Biochemist: The starting design is an 85-residue minibinder against the head-to-tail adaptor from Asanoa, or possibly one domain of it.

Target: MNDATGSTPMHPDQHVPPTAPADELAATAVEILAEWNAEGLRPAERRAVNAIRVRVVSATVVEASGEDDFWPSELLTTAAEQHDLPGAPWRVSKTPTVYRFDAWPVAL

Starting binder: HEKFNEALFKAWLERILAVYPKVKKGEISEAALERFKKRVERAMREKLNLTEEQKELIEEALEALDKKKDFSEELIERMEKIINQ

Here is the predicted structure of the unmutated complex.
Amino acid sequence: MNDATGSTPMHPDQHVPPTAPADELAATAVEILAEWNAEGLRPAERRAVNAIRVRVVSATVVEASGEDDFWPSELLTTAAEQHDLPGAPWRVSKTPTVYRFDAWPVAL
Amino acid sequence: HEKFNEALFKAWLERILAVYPKVKKGEISEAALERFKKRVERAMREKLNLTEEQKELIEEALEALDKKKDFSEELIERMEKIINQ
């Protein structure tokens, strides 16, 4: 944790362990949805974006579902880029559309 | 490493195939399409270790989206074959 010990937590303001990667990615994805809704989307885009639901599946995996084949994957990719994460979303289901992204940390 | 790179390449092809119908139908804004194309270009440069053949396929697809707003049947079949192998 600090340099002298590997297990002792430090003062939260100075040396905070990373939040679980999925929680950080999901929070970013929600912020991106808000930004997209503010952008003056075409009607079809707005419907697709408003149908997206973001869910944390595990400590490293985020899920985005929707009615559209493209926008949930674009959301996860956009969020992942802001965190410099490698990888791409993969499809879990086509009907309904469900994508997942493994947010395994860059600092592995 | 090679398995990870191959899976990543297939995932990007799948995303290109997912955006194509929206471009064809005019259901995606130019700003959103440009963001997507820039992401593909960045992935090719920074995240994917592509062969020349793979690079040429992605470039052909991006040019088709940009200039023709449509994919030929041959191009679709090539991408689907790779995704499904």

How does it sit?

Structural biologist: Every structure here is a computer model, and every effect on binding is calculated from such models, not measured. The binder's first helix runs past target G87, T77, R91 and F70. A loop then meets target R42, A44, E45 and W71, and the second helix faces target F70, W71 and the acidic E39, E74 and E81.

Biochemist: Trial 1 is G26D, in the binder's loop, where the glycine backbone hydrogen-bonds to target R42. True or false: the mutation changes binding very little.

Structural biologist: False; predicted binding deteriorates sharply, and the binder has no reliable placement. Aspartate might seem a good partner for arginine, but the loop may need a backbone shape that glycine adopts more easily. The starting design remains the running best.

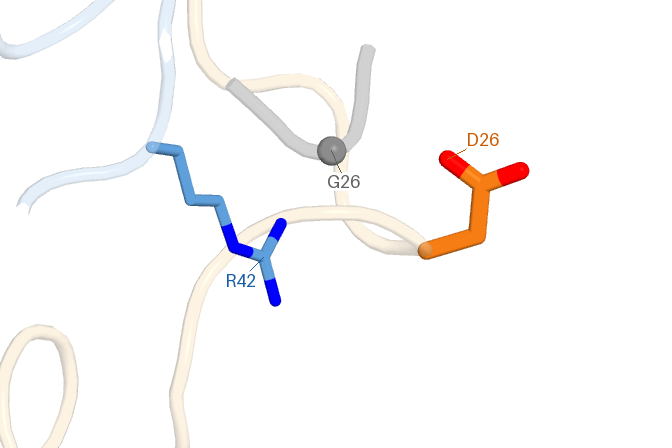
G26D laid onto the earlier pose beside target R42, with the old side chain gray, the new one orange and target residues blue. In every panel, a dashed line is a polar contact in that particular model; the text follows the consensus of the predictions, so the two can differ.

Biochemist: In the second helix, binder R35 forms a salt bridge with target E39. Predict the consequence of R35I for target engagement.

Structural biologist: Probably much weaker engagement, so arginine stays. No convincing complex emerges. Isoleucine is short and uncharged, and likely a poor match for that acidic neighbor.

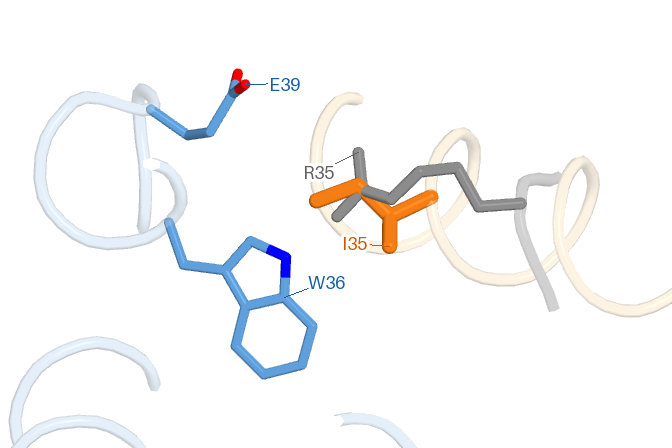
R35I with target W36 and E39.

Biochemist: Binder R15, in the first helix, pairs with target E74 and lies against target T77, hydrogen-bonding to it. With R15V, does the binder become less sticky?

Structural biologist: Yes, far less sticky in the prediction, and the mutation is dropped. Its position on the target becomes uncertain, presumably because valine can supply neither the salt bridge nor the side-chain hydrogen bond.

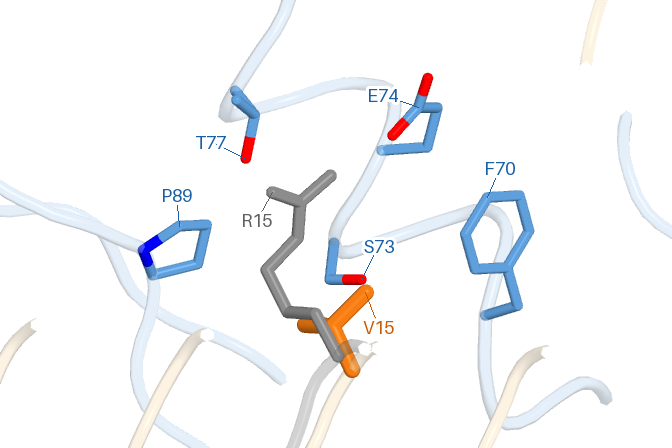
R15V laid onto the earlier pose, with target F70, S73, E74, T77 and P89.

Biochemist: One turn along, binder V19 rests on target F70. If V19K were the only difference from the running best, would binding remain the same?

Structural biologist: No, it is predicted to fall steeply, so valine stays. The model cannot settle on an arrangement. Lysine probably pays heavily for burying its charge in a hydrophobic contact.

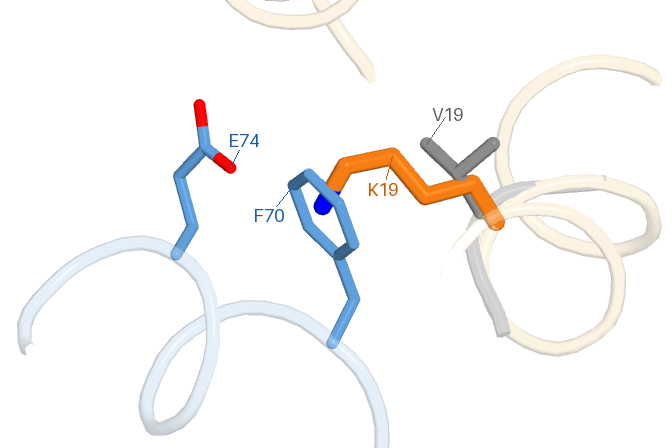
V19K laid onto the earlier pose, with target F70 and E74.

Biochemist: Trial 5 combines A11G, S29I and F36E. Binder A11 in the first helix grazes target A88, loop residue S29 hydrogen-bonds to target E45 through backbone and side chain, and F36 in the second helix leans on target F70. Keep, cut, or indifferent?

Structural biologist: Cut; modelled binding is much worse, with no trustworthy pose. Glycine can loosen a helix, isoleucine lacks serine's hydroxyl, and glutamate puts charge against an aromatic ring. Any of them could contribute.

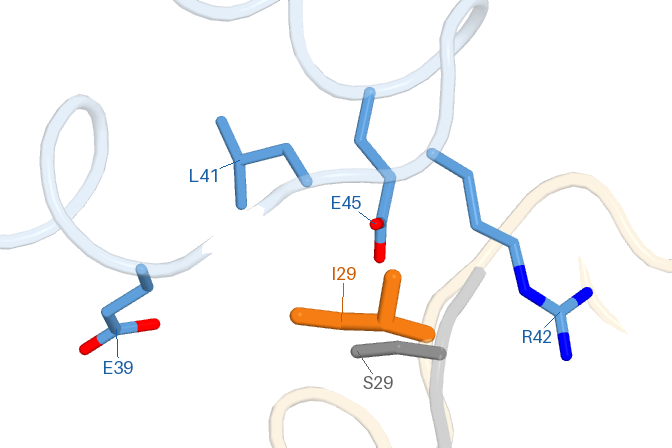
S29I laid onto the earlier pose, with target E39, L41, R42 and E45.

Biochemist: Binder K22, late in the first helix, touches target D68, F70 and W71 and forms a salt bridge with that aspartate. True or false: K22L changes binding very little.

Structural biologist: False; predicted binding improves, making this the running best. Leucine retains only the contact with target F70. A nonpolar side chain may suit that ring well enough to outweigh the salt bridge, since exposed charge pairs often contribute little.

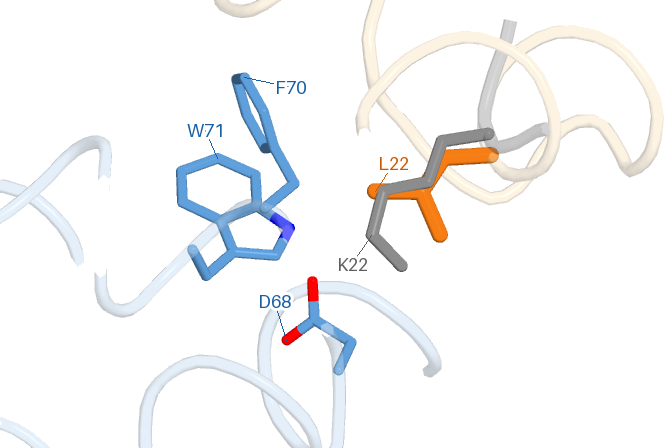
K22L with target D68, F70 and W71.

Biochemist: Trial 7 adds E27W, R35N and R42K. Binder E27 in the loop sits against target A44. In the second helix, binder R35 now only brushes target W36 and E39, and the binder's own R42 skims target E81. What do you predict for engagement?

Structural biologist: Probably weaker engagement, so none is kept. Binder W27 still meets target A44, N35 just reaches target E74, and K42 has no lasting partner. The bulky tryptophan gains no new partner, but the loss cannot be assigned to one mutation.

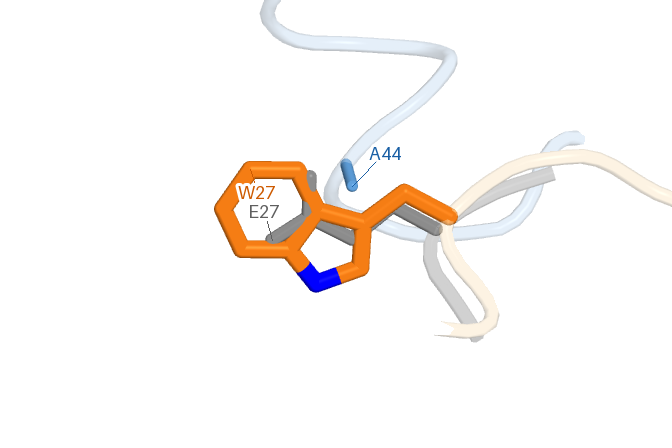
E27W with target A44.

Biochemist: Next come F4L, E27D and R35Q. Binder F4, early in the first helix, lies against target P86, G87 and L108, while the other two sit as just described. Does the binder become less sticky?

Structural biologist: Yes, it is expected to be less sticky, and the running best stands. Binder L4 only grazes target L108, D27 still touches target A44, and Q35 makes no consistent contact. Reduced packing at position 4 or lost charge at 35 could be responsible.

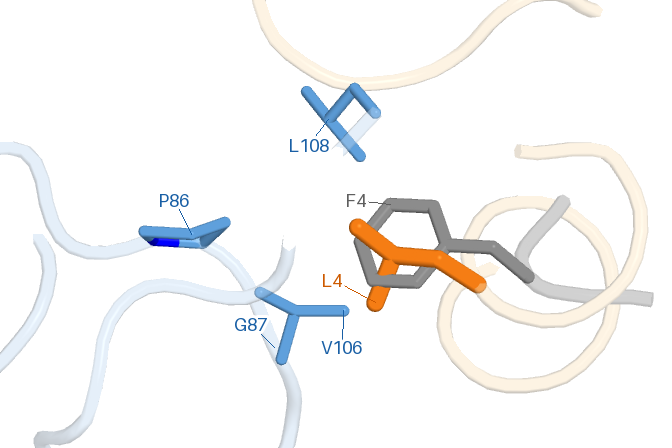
F4L with target P86, G87, V106 and L108.

Biochemist: Trial 9 is E14K, S29N and R39H. Binder E14 in the first helix pairs with target R91, and S29 holds target E45. Binder R39 in the second helix bridges target E74 and E81 and hydrogen-bonds to target T78. With only these differences, would binding remain the same?

Structural biologist: No, computed binding decreases greatly, so all are discarded. Binder K14 loses its partner, while N29 preserves the hydrogen bonds to target E45. Binder H39 hydrogen-bonds to target E74 and E81 but forms no salt bridges. Lost charge pairing on both helices is a plausible cause, though neither change is isolated.

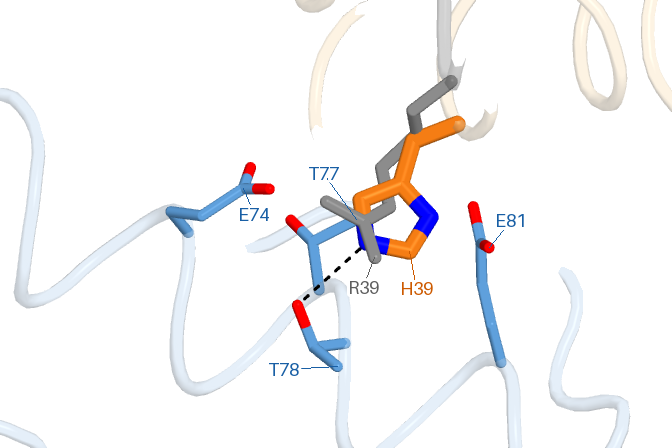
R39H with target E74, T77, T78 and E81.

Biochemist: Give me a call on F36D alone, replacing the binder ring that leans on target F70: keep, cut, or indifferent?

Structural biologist: Cut; predicted binding worsens drastically, leaving no well-defined complex. This spot seems to need hydrophobic packing, and an acid may also be repelled by nearby target E74. That would fit the earlier trial containing F36E too.

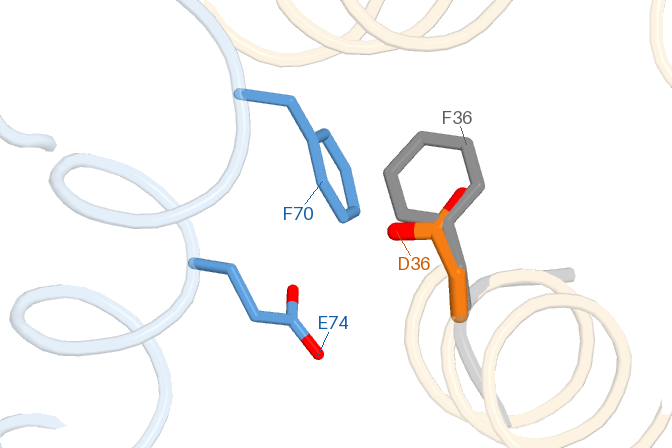
F36D with target F70 and E74.

Biochemist: Now R15Q, R35G and R39V. Binder R15 hydrogen-bonds to target T77, R35 brushes target W36 and E39, and R39 engages target E74, T78 and E81. True or false: binding changes very little.

Structural biologist: False; modelled binding deteriorates severely, and the arginines stay. The binder adopts a different pose, with Q15 on target V30, V39 on target A27, and G35 faintly touching target T19 and D23. Removing three positive charges likely undoes its match to the acidic site.

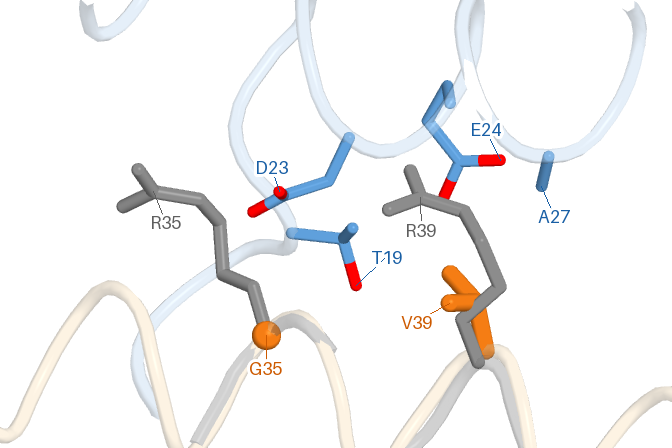
R39V and R35G, with the old binder laid onto the new pose beside target T19, D23, E24 and A27.

Biochemist: Binder A32, early in the second helix, touches target W71. Predict the consequence of A32F for engagement.

Structural biologist: Probably much stronger engagement, and A32F joins K22L in the running best. The ring reaches target W36, E39, L41 and W71, apparently filling space that alanine leaves empty. Elsewhere, binder E14 gains a hydrogen bond to target Y99, and R15 settles against target F70 and E74. In exchange, binder L8 loses target G87, and R39 loses target T78.

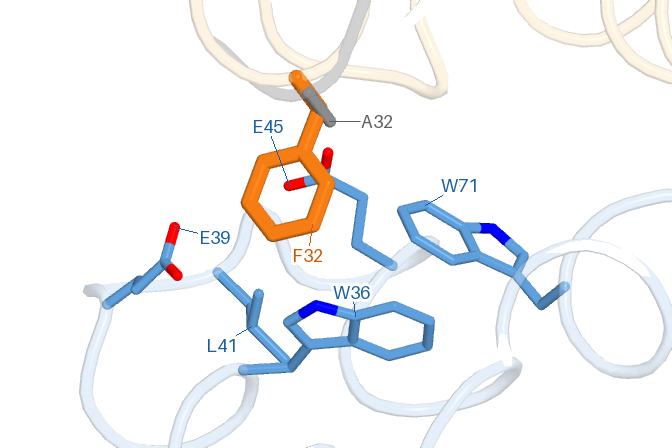
A32F with target W36, E39, L41, E45 and W71.

Biochemist: Trial 13 brings H1S, L8V and A11S. The binder's terminal H1 has no regular partner. In its first helix, L8 rests on target A88, and A11 skims target A88 and P89. Is this variant less sticky?

Structural biologist: No, it is predicted to be stickier, and all three carry forward. Binder S1 stays free, V8 sits against target G87, and S11 lightly touches target S73, A88 and P89. These small shifts don't clearly explain the gain or single out a mutation.

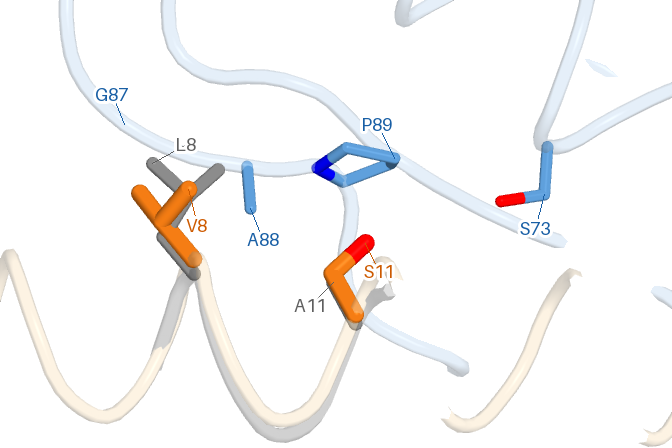
L8V and A11S with target S73, G87, A88 and P89.

Biochemist: Binder E30, at the start of the second helix, only just reaches target R42. If E30D were the only difference, would binding remain the same?

Structural biologist: Yes, about the same by prediction, so the running best is unchanged. Aspartate keeps the charge and the glancing contact, which suggests that the shortening matters little here.

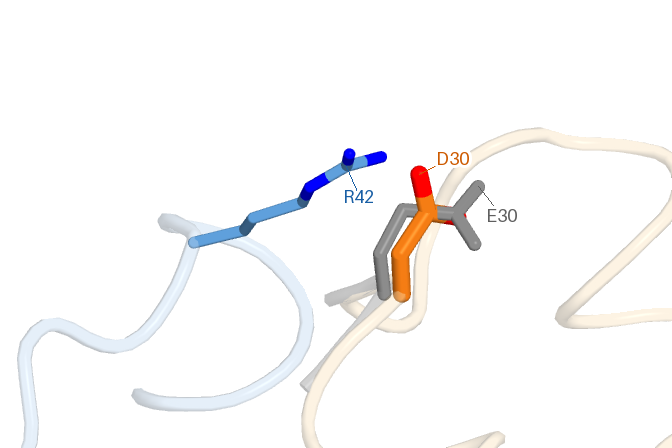
E30D with target R42.

Biochemist: Consider R15Q, I28P and K47A. Binder R15 now lies against target F70, S73, E74 and T77, with two hydrogen-bond partners and a salt bridge among them. Binder I28 in the loop contacts target W71, and K47 in the second helix grazes target E81. Keep, cut, or indifferent?

Structural biologist: Cut; computed binding is far worse, and the binder cannot be placed with confidence. Losing the arginine is a reasonable suspect, given R15V, but proline could also distort the loop, and K47A is not tested separately.

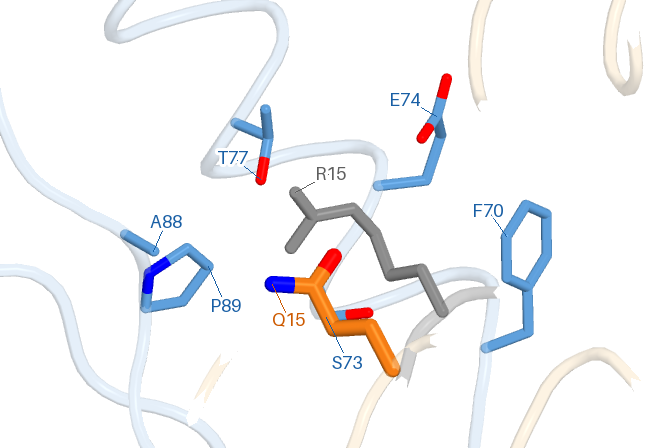
R15Q with target F70, S73, E74, T77, A88 and P89.

Biochemist: In the running best, binder R35 again forms a salt bridge with target E39. True or false: R35K changes binding very little.

Structural biologist: True; predicted binding is about level, and arginine is retained. Lysine makes the same salt bridge. Since every variant with an uncharged residue here fares worse, though only R35I stands alone, positive charge is probably what counts.

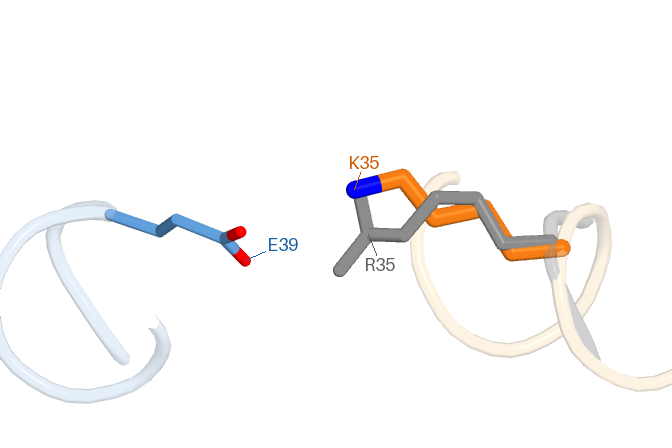
R35K with target E39.

Biochemist: Which design is best overall?

Structural biologist: The one from trial 13, carrying H1S, L8V, A11S, K22L and A32F. It is predicted to bind far better than the start, with a confidently modelled interface.

Final binder: SEKFNEAVFKSWLERILAVYPLVKKGEISEAFLERFKKRVERAMREKLNLTEEQKELIEEALEALDKKKDFSEELIERMEKIINQ

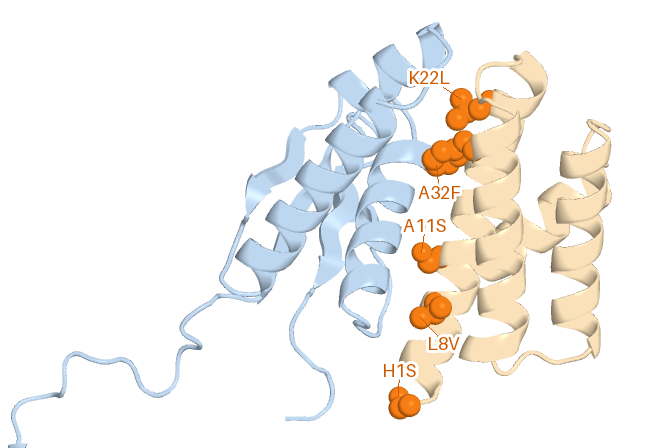
The whole final complex, with the target pale blue, the binder pale orange and side chains that differ from the start as orange spheres.

Biochemist: So what does this target want from a binder?

Structural biologist: The predictions favor a hydrophobic center covering target W36, F70 and W71. On the binder, that means phenylalanine at 32, the largest gain, supported by nonpolar V19, L22 and F36, with I28 alongside.

Around it they favor long, positive binder side chains: R15 for target E74 and T77, arginine or lysine at 35 for target E39, and R39 for target E74 and E81. Binder E14 supplies the opposite charge for target R91. The evidence for positions 14, 28 and 39 comes only from combined mutations, as does that for S1, V8 and S11.

In the binder's loop, the favored design keeps G26 beside target R42 and a hydrogen-bonding residue at 29 for target E45. The predictions argue against aspartate at 26, putting charge against target F70 from positions 19 or 36, and stripping the positive charges that face the target's glutamates.